Engineer: The target is ferrous iron transport protein A from Alphaproteobacteria: MMNRRHSADKALPLALAGEGEHVRIHGLKGGKGLTRRLMDLGLALGSEVRIIQRRPGGAMIVARGNLRVALGAGMAQKVMVTISPPEKPRDDEMLANGAAA

The starting nanobody is: QVQLQESGGGLVQPGGSLRLSCAASGFTSSDRIDGWFRQAPGKEREFVAASRPSGGVTNYADSVKGRFTISTDNAKNTVYLQMNSLNSGDTAVYYCAAVVKIRYGGSVYLELGYWGQGTQVTVSS

This is the structural model for those sequences.
């Protein structure tokens, strides 16, 4: 594919992101247990998160909307993120998040 | 004005070593991610290694862990990839890349916006 433009070519480990930066969950490097844990924590593929805090040793806290999630260093090294500027959330997604109880 | 220039590629025997260099110029910020990607014939470009000094973070693709080492020389604004125990699966064009911060809508994002032209590494007996 001479001119393929696929986001996988630009994915980097989440562990490289710094505080205040926005990234989008692209994929997971790990076993089925890691994938399940991330989904249970609300970090589905395509989710945009912001880095709230990096801790010594590589652990971090990220935010997805109002949800805050603590990730250990090992998990942060296995989560792959896309780093191109994303389009802003669509209005219907924002309305759904703001209206739900 | 931003430039990345790779050097150090070549032909090497299996089990051998090479050290790639990436000279960076024209950047106004030191808080960036420096990385290496590679593309073998007929395959997609893949992540190899990256370093972000501000967080003390390095990361490697599983296929190169224990054999490759990324490092930086801030005085020379140069990023290195030491490649040891090379095998035929390491034959590829290696690209230096830089990820910088950008502002978008009042938020800070990362952009992988700068690439070198690539340097060929060939592992052949």
């Amino acid at each position: 594919m001479m001119n393929r433009r696929h986001s996988a070519d630009k994915a980097l480990p989440l562990a490289l992101a710094g505080e205040g930066e926005h990234v989008r969950i692209h994929g997971l490097k790990g076993g089925k247990g890691l994938t399940r844990r991330l989904m249970d924590l609300g970090l589905a593929l395509g989710s945009e998160v912001r880095i709230i805090q990096r801790r010594p040793g590589g652990a971090m806290i990220v935010a997805r909307g109002n949800l805050r999630v603590a990730l250990g260093a090992g998990m942060a090294q296995k989560v792959m993120v896309t780093i191109s500027p994303p389009e802003k959330p669509r209005d219907d997604e924002m309305l759904a998040n703001g209206a739900a109880a | 004005q931003v430039q990345l220039q790779e050097s150090g590629g070549g032909l090497v025997q299996p089990g051998g070593s090479l050290r790639l260099s990436c000279a960076a110029s024209g950047f106004t910020s030191s808080d960036r991610i420096d990385g290496w990607f590679r593309q073998a014939p007929g395959k997609e470009r893949e992540f190899v290694a990256a370093s972000r000094p501000s967080g003390g973070v390095t990361n490697y693709a599983d296929s190169v862990k224990g054999r490759f080492t990324i490092s930086t020389d801030n005085a020379k604004n140069t990023v290195y990839l030491q490649m040891n125990s090379l095998n035929s699966g390491d034959t590829a064009v290696y690209y230096c890349a830089a990820v910088v911060k950008i502002r978008y809508g009042g938020s800070v994002y990362l952009e992988l916006g700068y690439w070198g032209q690539g340097t060929q590494v060939t592992v052949s007996s």

Where do they meet?

Analyst: Binder Phe37 and Phe47 cover target Leu12, CDR2 surrounds target Leu16, and CDR3 runs past target Glu21, His22 and Ile83. Numbering is sequential along each chain, not by an antibody scheme. All structures and effects here are computed predictions, not measurements.

Engineer: Each round mutates the incumbent, the best binder so far. What does E111A do?

Analyst: Glu111 in CDR3 makes a backbone-to-backbone hydrogen bond with target Ile83. Alanine is predicted to strengthen binding and is kept. It only grazes Ile83, but the pose shifts and binder Leu110 gains target His22 and Val23. Shedding a negative charge may also help.

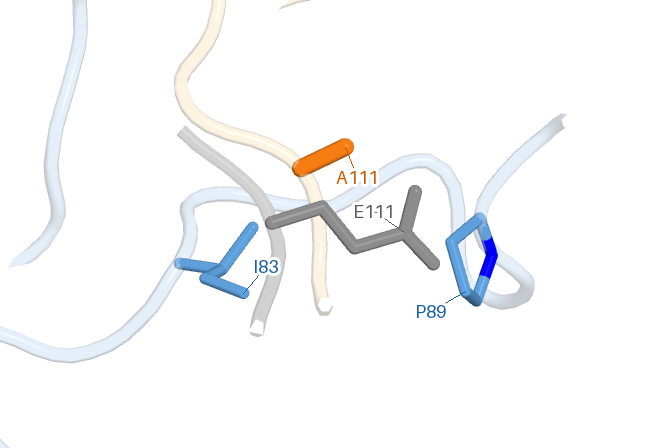
E111A near target Ile83 and Pro89, with the old side chain gray, the new orange and target residues blue. Each close-up shows one of several predicted models, with close polar atoms joined by dashes; a bond that most other predictions lack is treated as absent in the text.

Engineer: What about I102V with L110M?

Analyst: In CDR3, Ile102 brushes target Asp92, while Leu110 meets target Ala17, Glu21 and Val23 and bonds to His22's backbone. Predicted binding is weaker, so both are dropped. Val102 has no stable partner, and Met110 touches Glu21 and Ile83 in a shifted pose. Losing leucine's contacts may contribute.

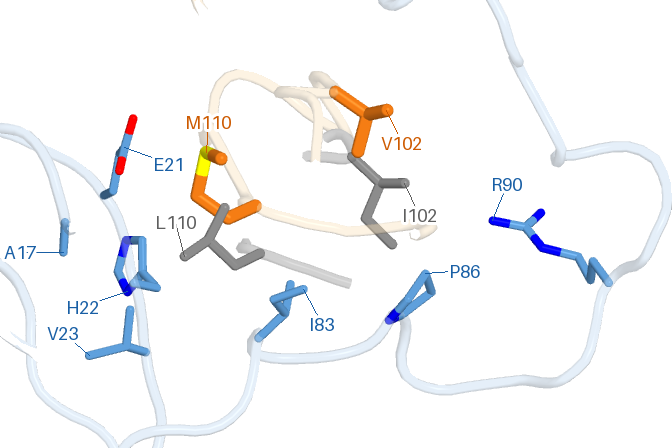
L110M and I102V, with target Ala17, Glu21, Val23 and Ile83.

Engineer: And Y109R with G113W?

Analyst: Tyr109 rests against target His22, and Gly113, also in CDR3, skims target Ile83. The pair is predicted to impair binding severely and is discarded. No reliable pose emerges, so lost aromatic packing and added bulk are both only possible causes.

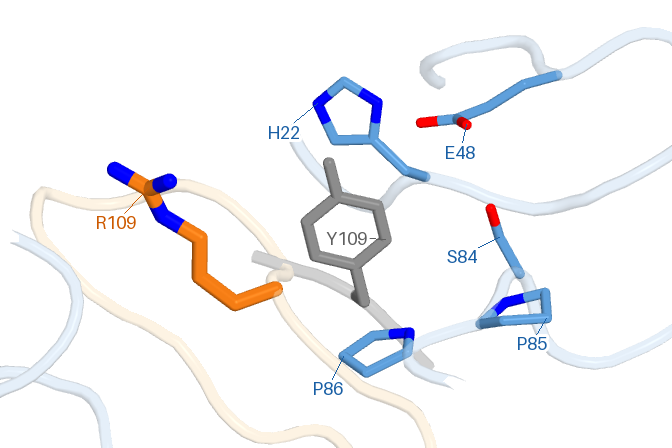
Y109R overlaid on the earlier pose, near target His22 and Glu48.

Engineer: How do N59M and V108R fare?

Analyst: Asn59 in CDR2 touches target Pro13, and Val108 in CDR3 pairs backbones with target His22. Predicted binding is about the same, so the incumbent stays. Arg108 retains the backbone bond, and Met59 adds target Ala15, Leu16 and Gln77, without evident benefit in this design.

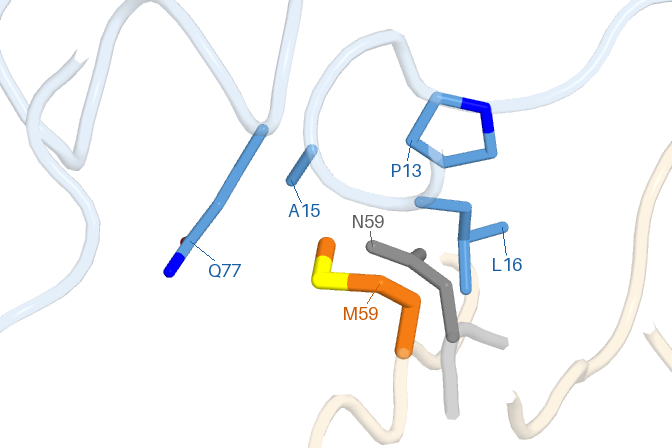
N59M beside target Pro13, Ala15, Leu16 and Gln77.

Engineer: What happens with G55F, L110M and G113Y?

Analyst: Gly55 in CDR2 scarcely reaches target Arg54, Leu110 lies on the patch around target Ala17, and Gly113 skims Ile83. The trio is predicted to improve binding and becomes the incumbent. In a shifted pose, Phe55 meets target Gly18 and Arg54, while Tyr113 lies against target Lys10 and hydrogen-bonds to Ile83's backbone. Met110 has no lasting contact, so the rings plausibly supply the gain by filling space that glycine leaves empty, though neither is tested alone.

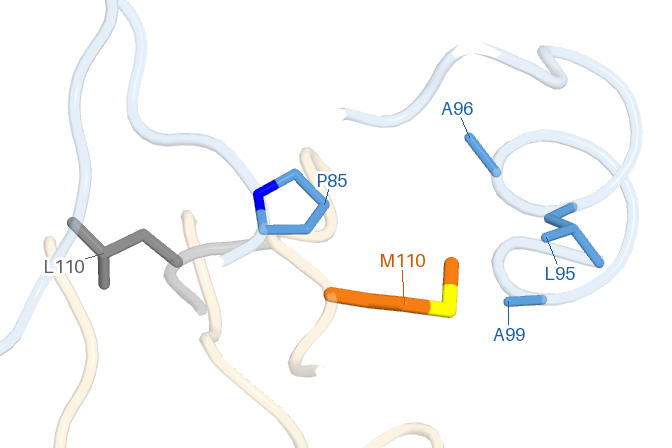
L110M with the old binder overlaid on the new pose, near target Pro85 and Leu95.

Engineer: What does R52D do?

Analyst: Arg52 in CDR2 presses against target Leu16, hydrogen-bonds to its backbone and forms a salt bridge with target Glu21. Aspartate is predicted to weaken binding greatly and is rejected. The pose is uncertain, but a short acid probably forfeits those bonds and repels Glu21.

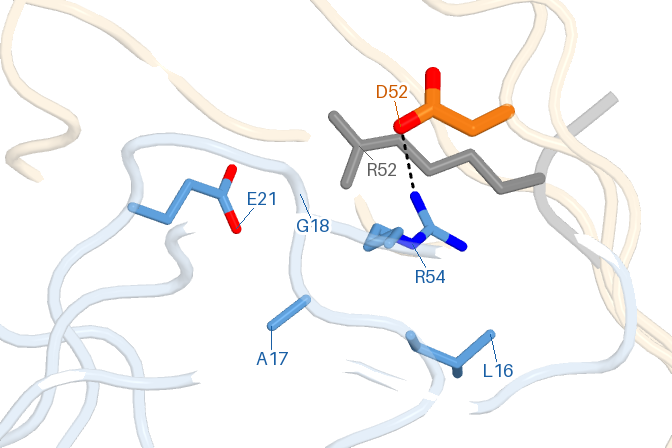
R52D near target Leu16 and Glu21.

Engineer: And Y104F with S107P?

Analyst: Neither CDR3 residue consistently touches the target in the incumbent. The pair is strongly disfavored by the calculation and is dropped. There is no dependable pose, and contacts do not explain the loss. Proline might distort the loop by restricting its backbone.

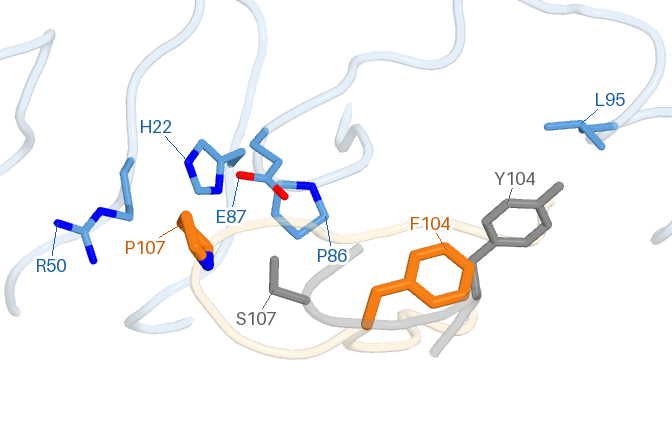
Y104F and S107P overlaid on the earlier pose, with target His22, Arg50 and Pro86.

Engineer: What about V57D, N59E and K101H?

Analyst: Val57 in CDR2 covers target Leu16, Asn59 meets target Pro13 and Gln77, and Lys101 in CDR3 brushes Glu21. Predicted binding is far weaker, and the incumbent stands. The binder cannot be placed confidently. Two acids beside a largely nonpolar patch may be costly to bury, although histidine could contribute too.

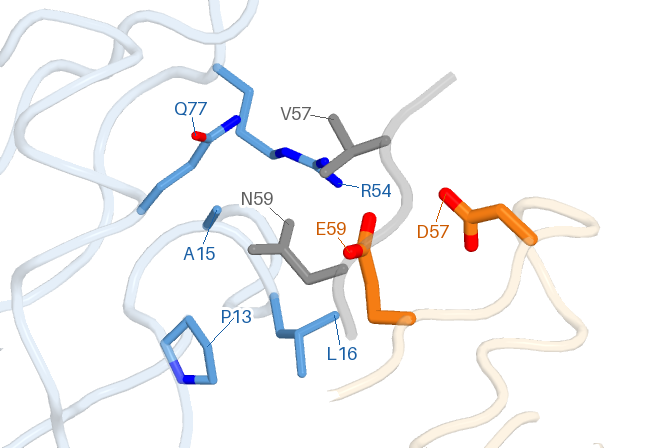
N59E and V57D near target Pro13, Leu16 and Gln77.

Engineer: How do N59M and V108R behave on this incumbent?

Analyst: Asn59 touches target Pro13 and Gln77, while Val108 now lacks a regular partner. Here the pair is predicted to strengthen binding and is carried forward. Met59 adds target Ala15 and Leu16, a good match for a flexible nonpolar chain, while Arg108 makes no stable contact. The pose shifts, with binder Lys101 gaining a salt bridge to target Glu21 and binder Tyr109 a bond to target His22's backbone. The pair's value apparently depends on the surrounding design.

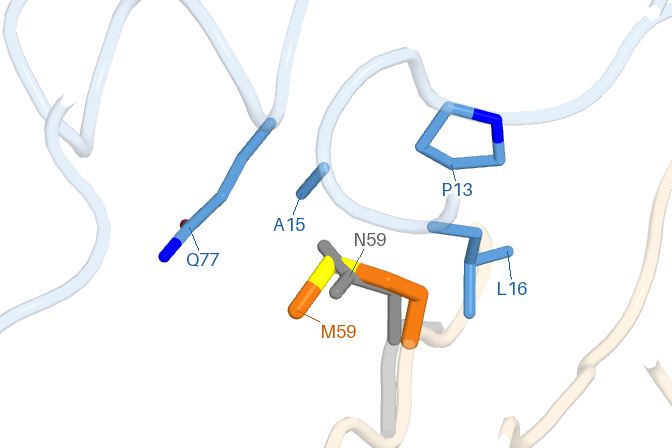
N59M among target Pro13, Ala15, Leu16 and Gln77.

Engineer: What comes of S51Y, R52G and K101F?

Analyst: Ser51 in CDR2 grazes target Leu16, Arg52 grips it, and both Arg52 and Lys101 form salt bridges with Glu21. The set is predicted to be very harmful and is discarded. No trustworthy pose results, but removing both positive partners of Glu21 is a likely cause.

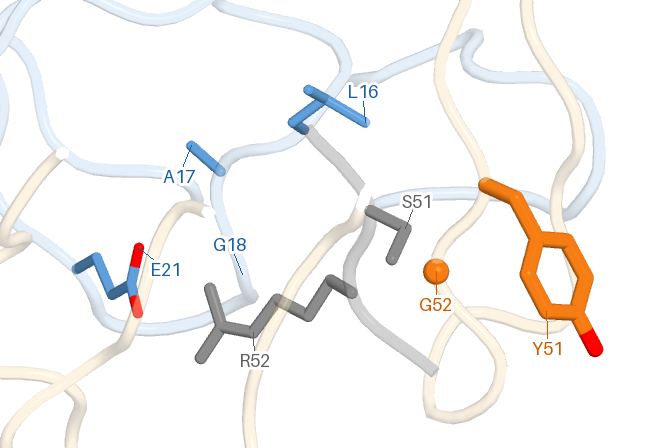
R52G and S51Y near target Leu16 and Glu21.

Engineer: And Y104S with R108T?

Analyst: Tyr104 just reaches target Glu93, and Arg108 has no consistent partner. The mutations are predicted to be harmless, but bring no gain and are not kept. Neither new residue engages the target, suggesting tolerant positions, although binder Tyr109 loses target Ser84 and Pro85.

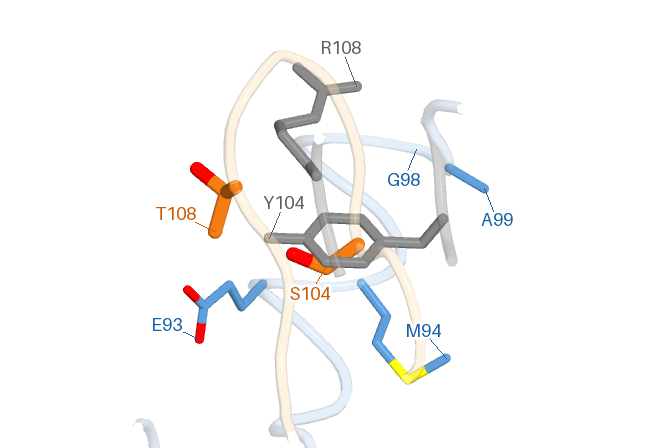
Y104S and R108T with the old binder overlaid, near target Glu93 and Met94.

Engineer: What does I102V do alone?

Analyst: Ile102 has no persistent target contact. Predicted binding hardly changes, and isoleucine stays. Valine is equally unengaged, so the missing methyl group probably matters little.

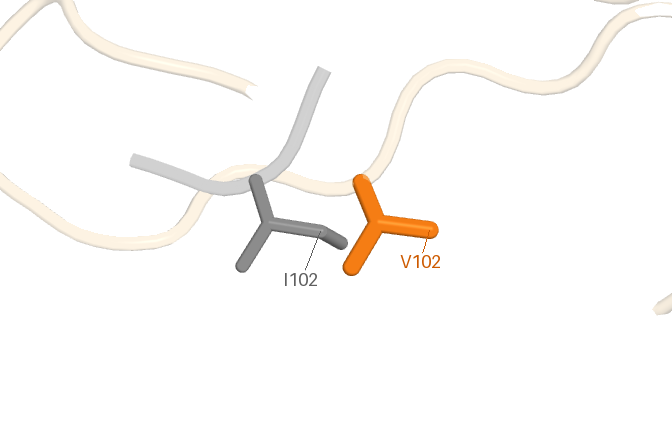
I102V, with no target residue close enough to draw.

Engineer: What about the reversions M110L and Y113G?

Analyst: Met110 now touches target Met94, and Tyr113 holds target Lys10 and Ile83. Reverting is predicted to weaken binding, so the incumbent remains. The pose moves and Leu110 regains target Ala17 and Glu21, but Gly113 holds nothing. Leucine's recovered packing seemingly cannot replace the tyrosine's contacts.

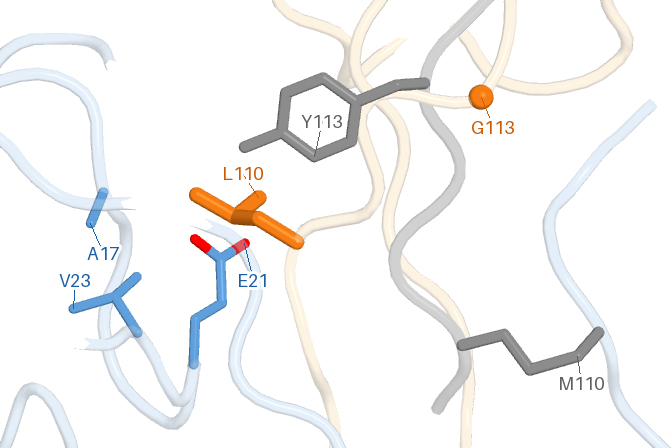
M110L and Y113G with the old binder overlaid, near target Ala17, Glu21 and Val23.

Engineer: How about A50T, Y104F and Y109T?

Analyst: Ala50 in CDR2 brushes target Leu16, and Tyr104 brushes Glu93. Tyr109 spreads across target Glu21, Ser84, Pro85 and Pro86, bonding to the His22 and Ser84 backbones. Predicted binding is much weaker, and the set is rejected. Without a credible pose the cause is uncertain, but threonine is probably too short to replace Tyr109. Y104F also features in an earlier large loss, so it remains a suspect.

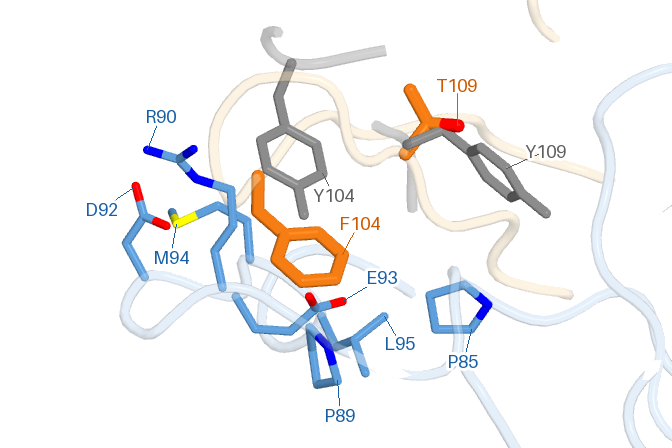
Y109T and Y104F overlaid on the earlier pose, near target Pro85 and Glu93.

Engineer: What does V99A do?

Analyst: Val99 in CDR3 sits against target Ile83. Alanine is disfavored by the calculation, so valine stays. Ala99 hardly reaches Ile83, and the shifted pose loses the salt bridge from binder Lys101 to Glu21. Valine's branched nonpolar side chain likely helps seat the loop.

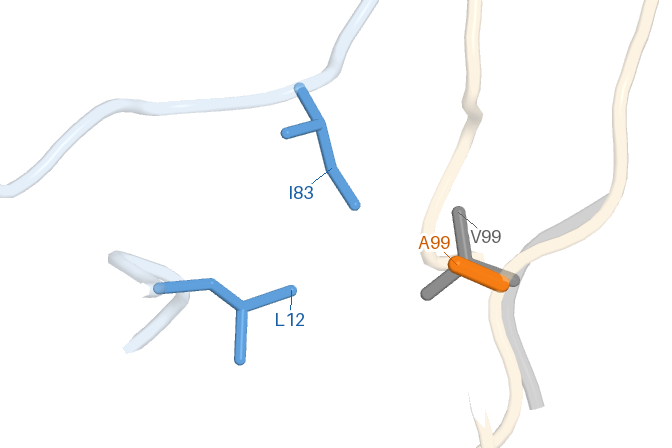
V99A beside target Leu12 and Ile83.

Engineer: And K101R, Y104S and Y113A?

Analyst: Lys101 pairs with target Glu21, Tyr104 grazes Glu93, and Tyr113 holds Lys10 and Ile83. Together the mutations are predicted to impair binding and are dropped. Arg101 preserves the salt bridge and adds a bond to target Glu19's backbone, while Ser104 and Ala113 make only glancing contacts in a shifted pose. Losing Tyr113 is the likeliest cause, though it is not isolated.

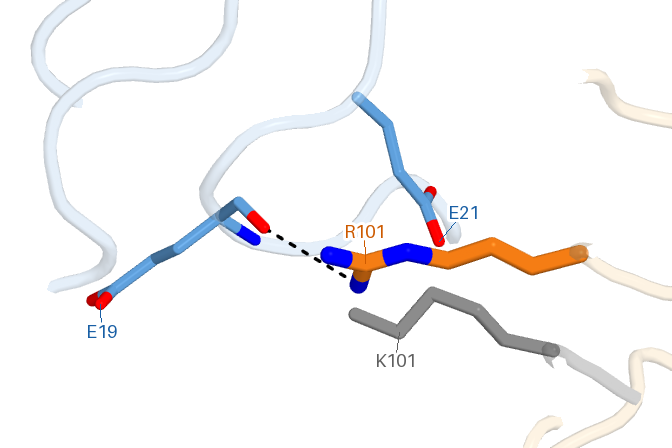
K101R with target Glu19 and Glu21.

Engineer: What happens with R52E, Y109L and Y114Q?

Analyst: Arg52 engages target Leu16 and Glu21, Tyr109 spans target His22 and Ser84, and Tyr114 in CDR3 skims target Ala99. Predicted binding is drastically weaker, so none is kept. The pose is unresolved. Glutamate may repel Glu21, and leucine lacks tyrosine's ring and hydrogen-bonding hydroxyl.

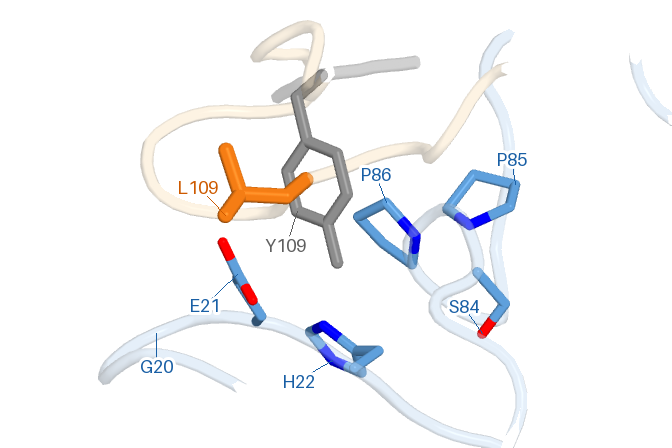
Y109L overlaid on the earlier pose, near target Glu21, His22, Ser84 and Pro85.

Engineer: What about R32Y?

Analyst: Arg32 in CDR1 makes no sustained target contact. The mutation is predicted to be neutral and is not adopted. Tyrosine finds no partner either, so this position probably lies outside the interface.

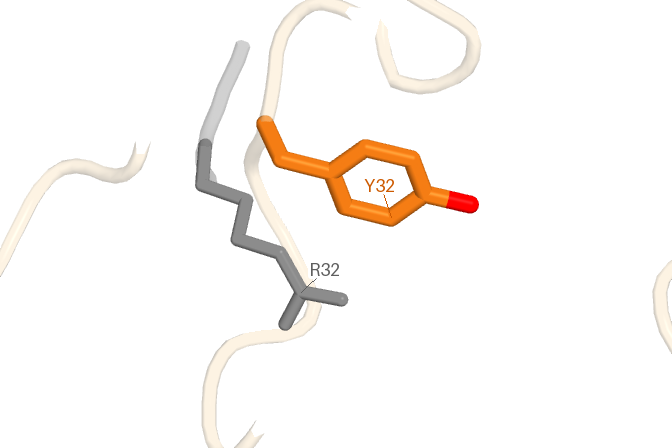
R32Y, with no target residue within drawing distance.

Engineer: And V57T with M59N?

Analyst: Both residues touch target Leu16, and Met59 also covers Pro13, Ala15 and Gln77. The pair is predicted to weaken binding sharply and is discarded. No convincing pose remains. Earlier incumbents accommodate Asn59, so the cause may be threonine's hydroxyl beside Leu16, or making both positions polar at once.

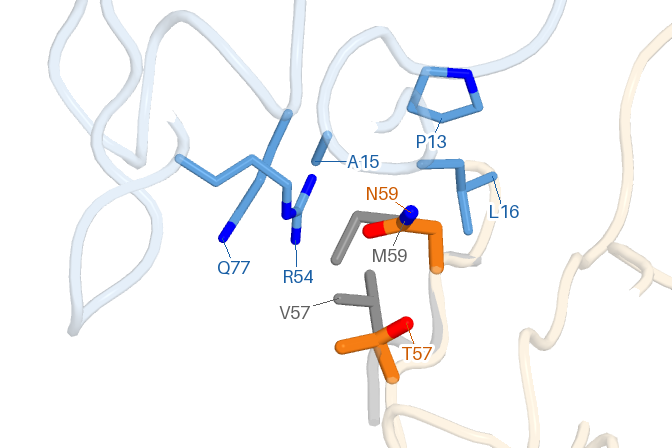
M59N and V57T overlaid on the earlier pose, near target Pro13, Leu16 and Gln77.

Engineer: Which design is best overall?

Analyst: The one carrying G55F, N59M, V108R, L110M, E111A and G113Y: QVQLQESGGGLVQPGGSLRLSCAASGFTSSDRIDGWFRQAPGKEREFVAASRPSFGVTMYADSVKGRFTISTDNAKNTVYLQMNSLNSGDTAVYYCAAVVKIRYGGSRYMALYYWGQGTQVTVSS

Its predicted binding is far stronger than the starting nanobody's, with moderate confidence in the modelled interface.

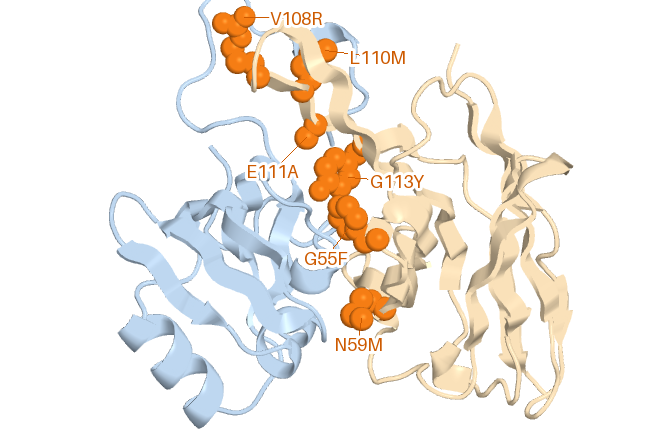
The final complex, with the target pale blue, the binder pale orange and the changed side chains as orange spheres.

Engineer: What does this target want from a binder?

Analyst: The predictions favor positive side chains facing target Glu21, most clearly binder Arg52, supported by Lys101. They favor nonpolar Val57 and Met59 around target Leu16, and valine's bulk at binder position 99 against target Ile83. The preferred design also has aromatic rings, with Phe55 against target Arg54, and Tyr109 and Tyr113 combining packing with hydrogen bonds to the target's backbone. Of these positions, only 52 and 99 are tested singly.

The calculation also prefers alanine to glutamate at binder position 111 and tolerates the substitutions tried at 32, 102 and 108. It disfavors an acid at 52, trimming 99, and combinations that make 57 and 59 polar, remove the tyrosine at 109 or 113, or include Pro107 or Phe104.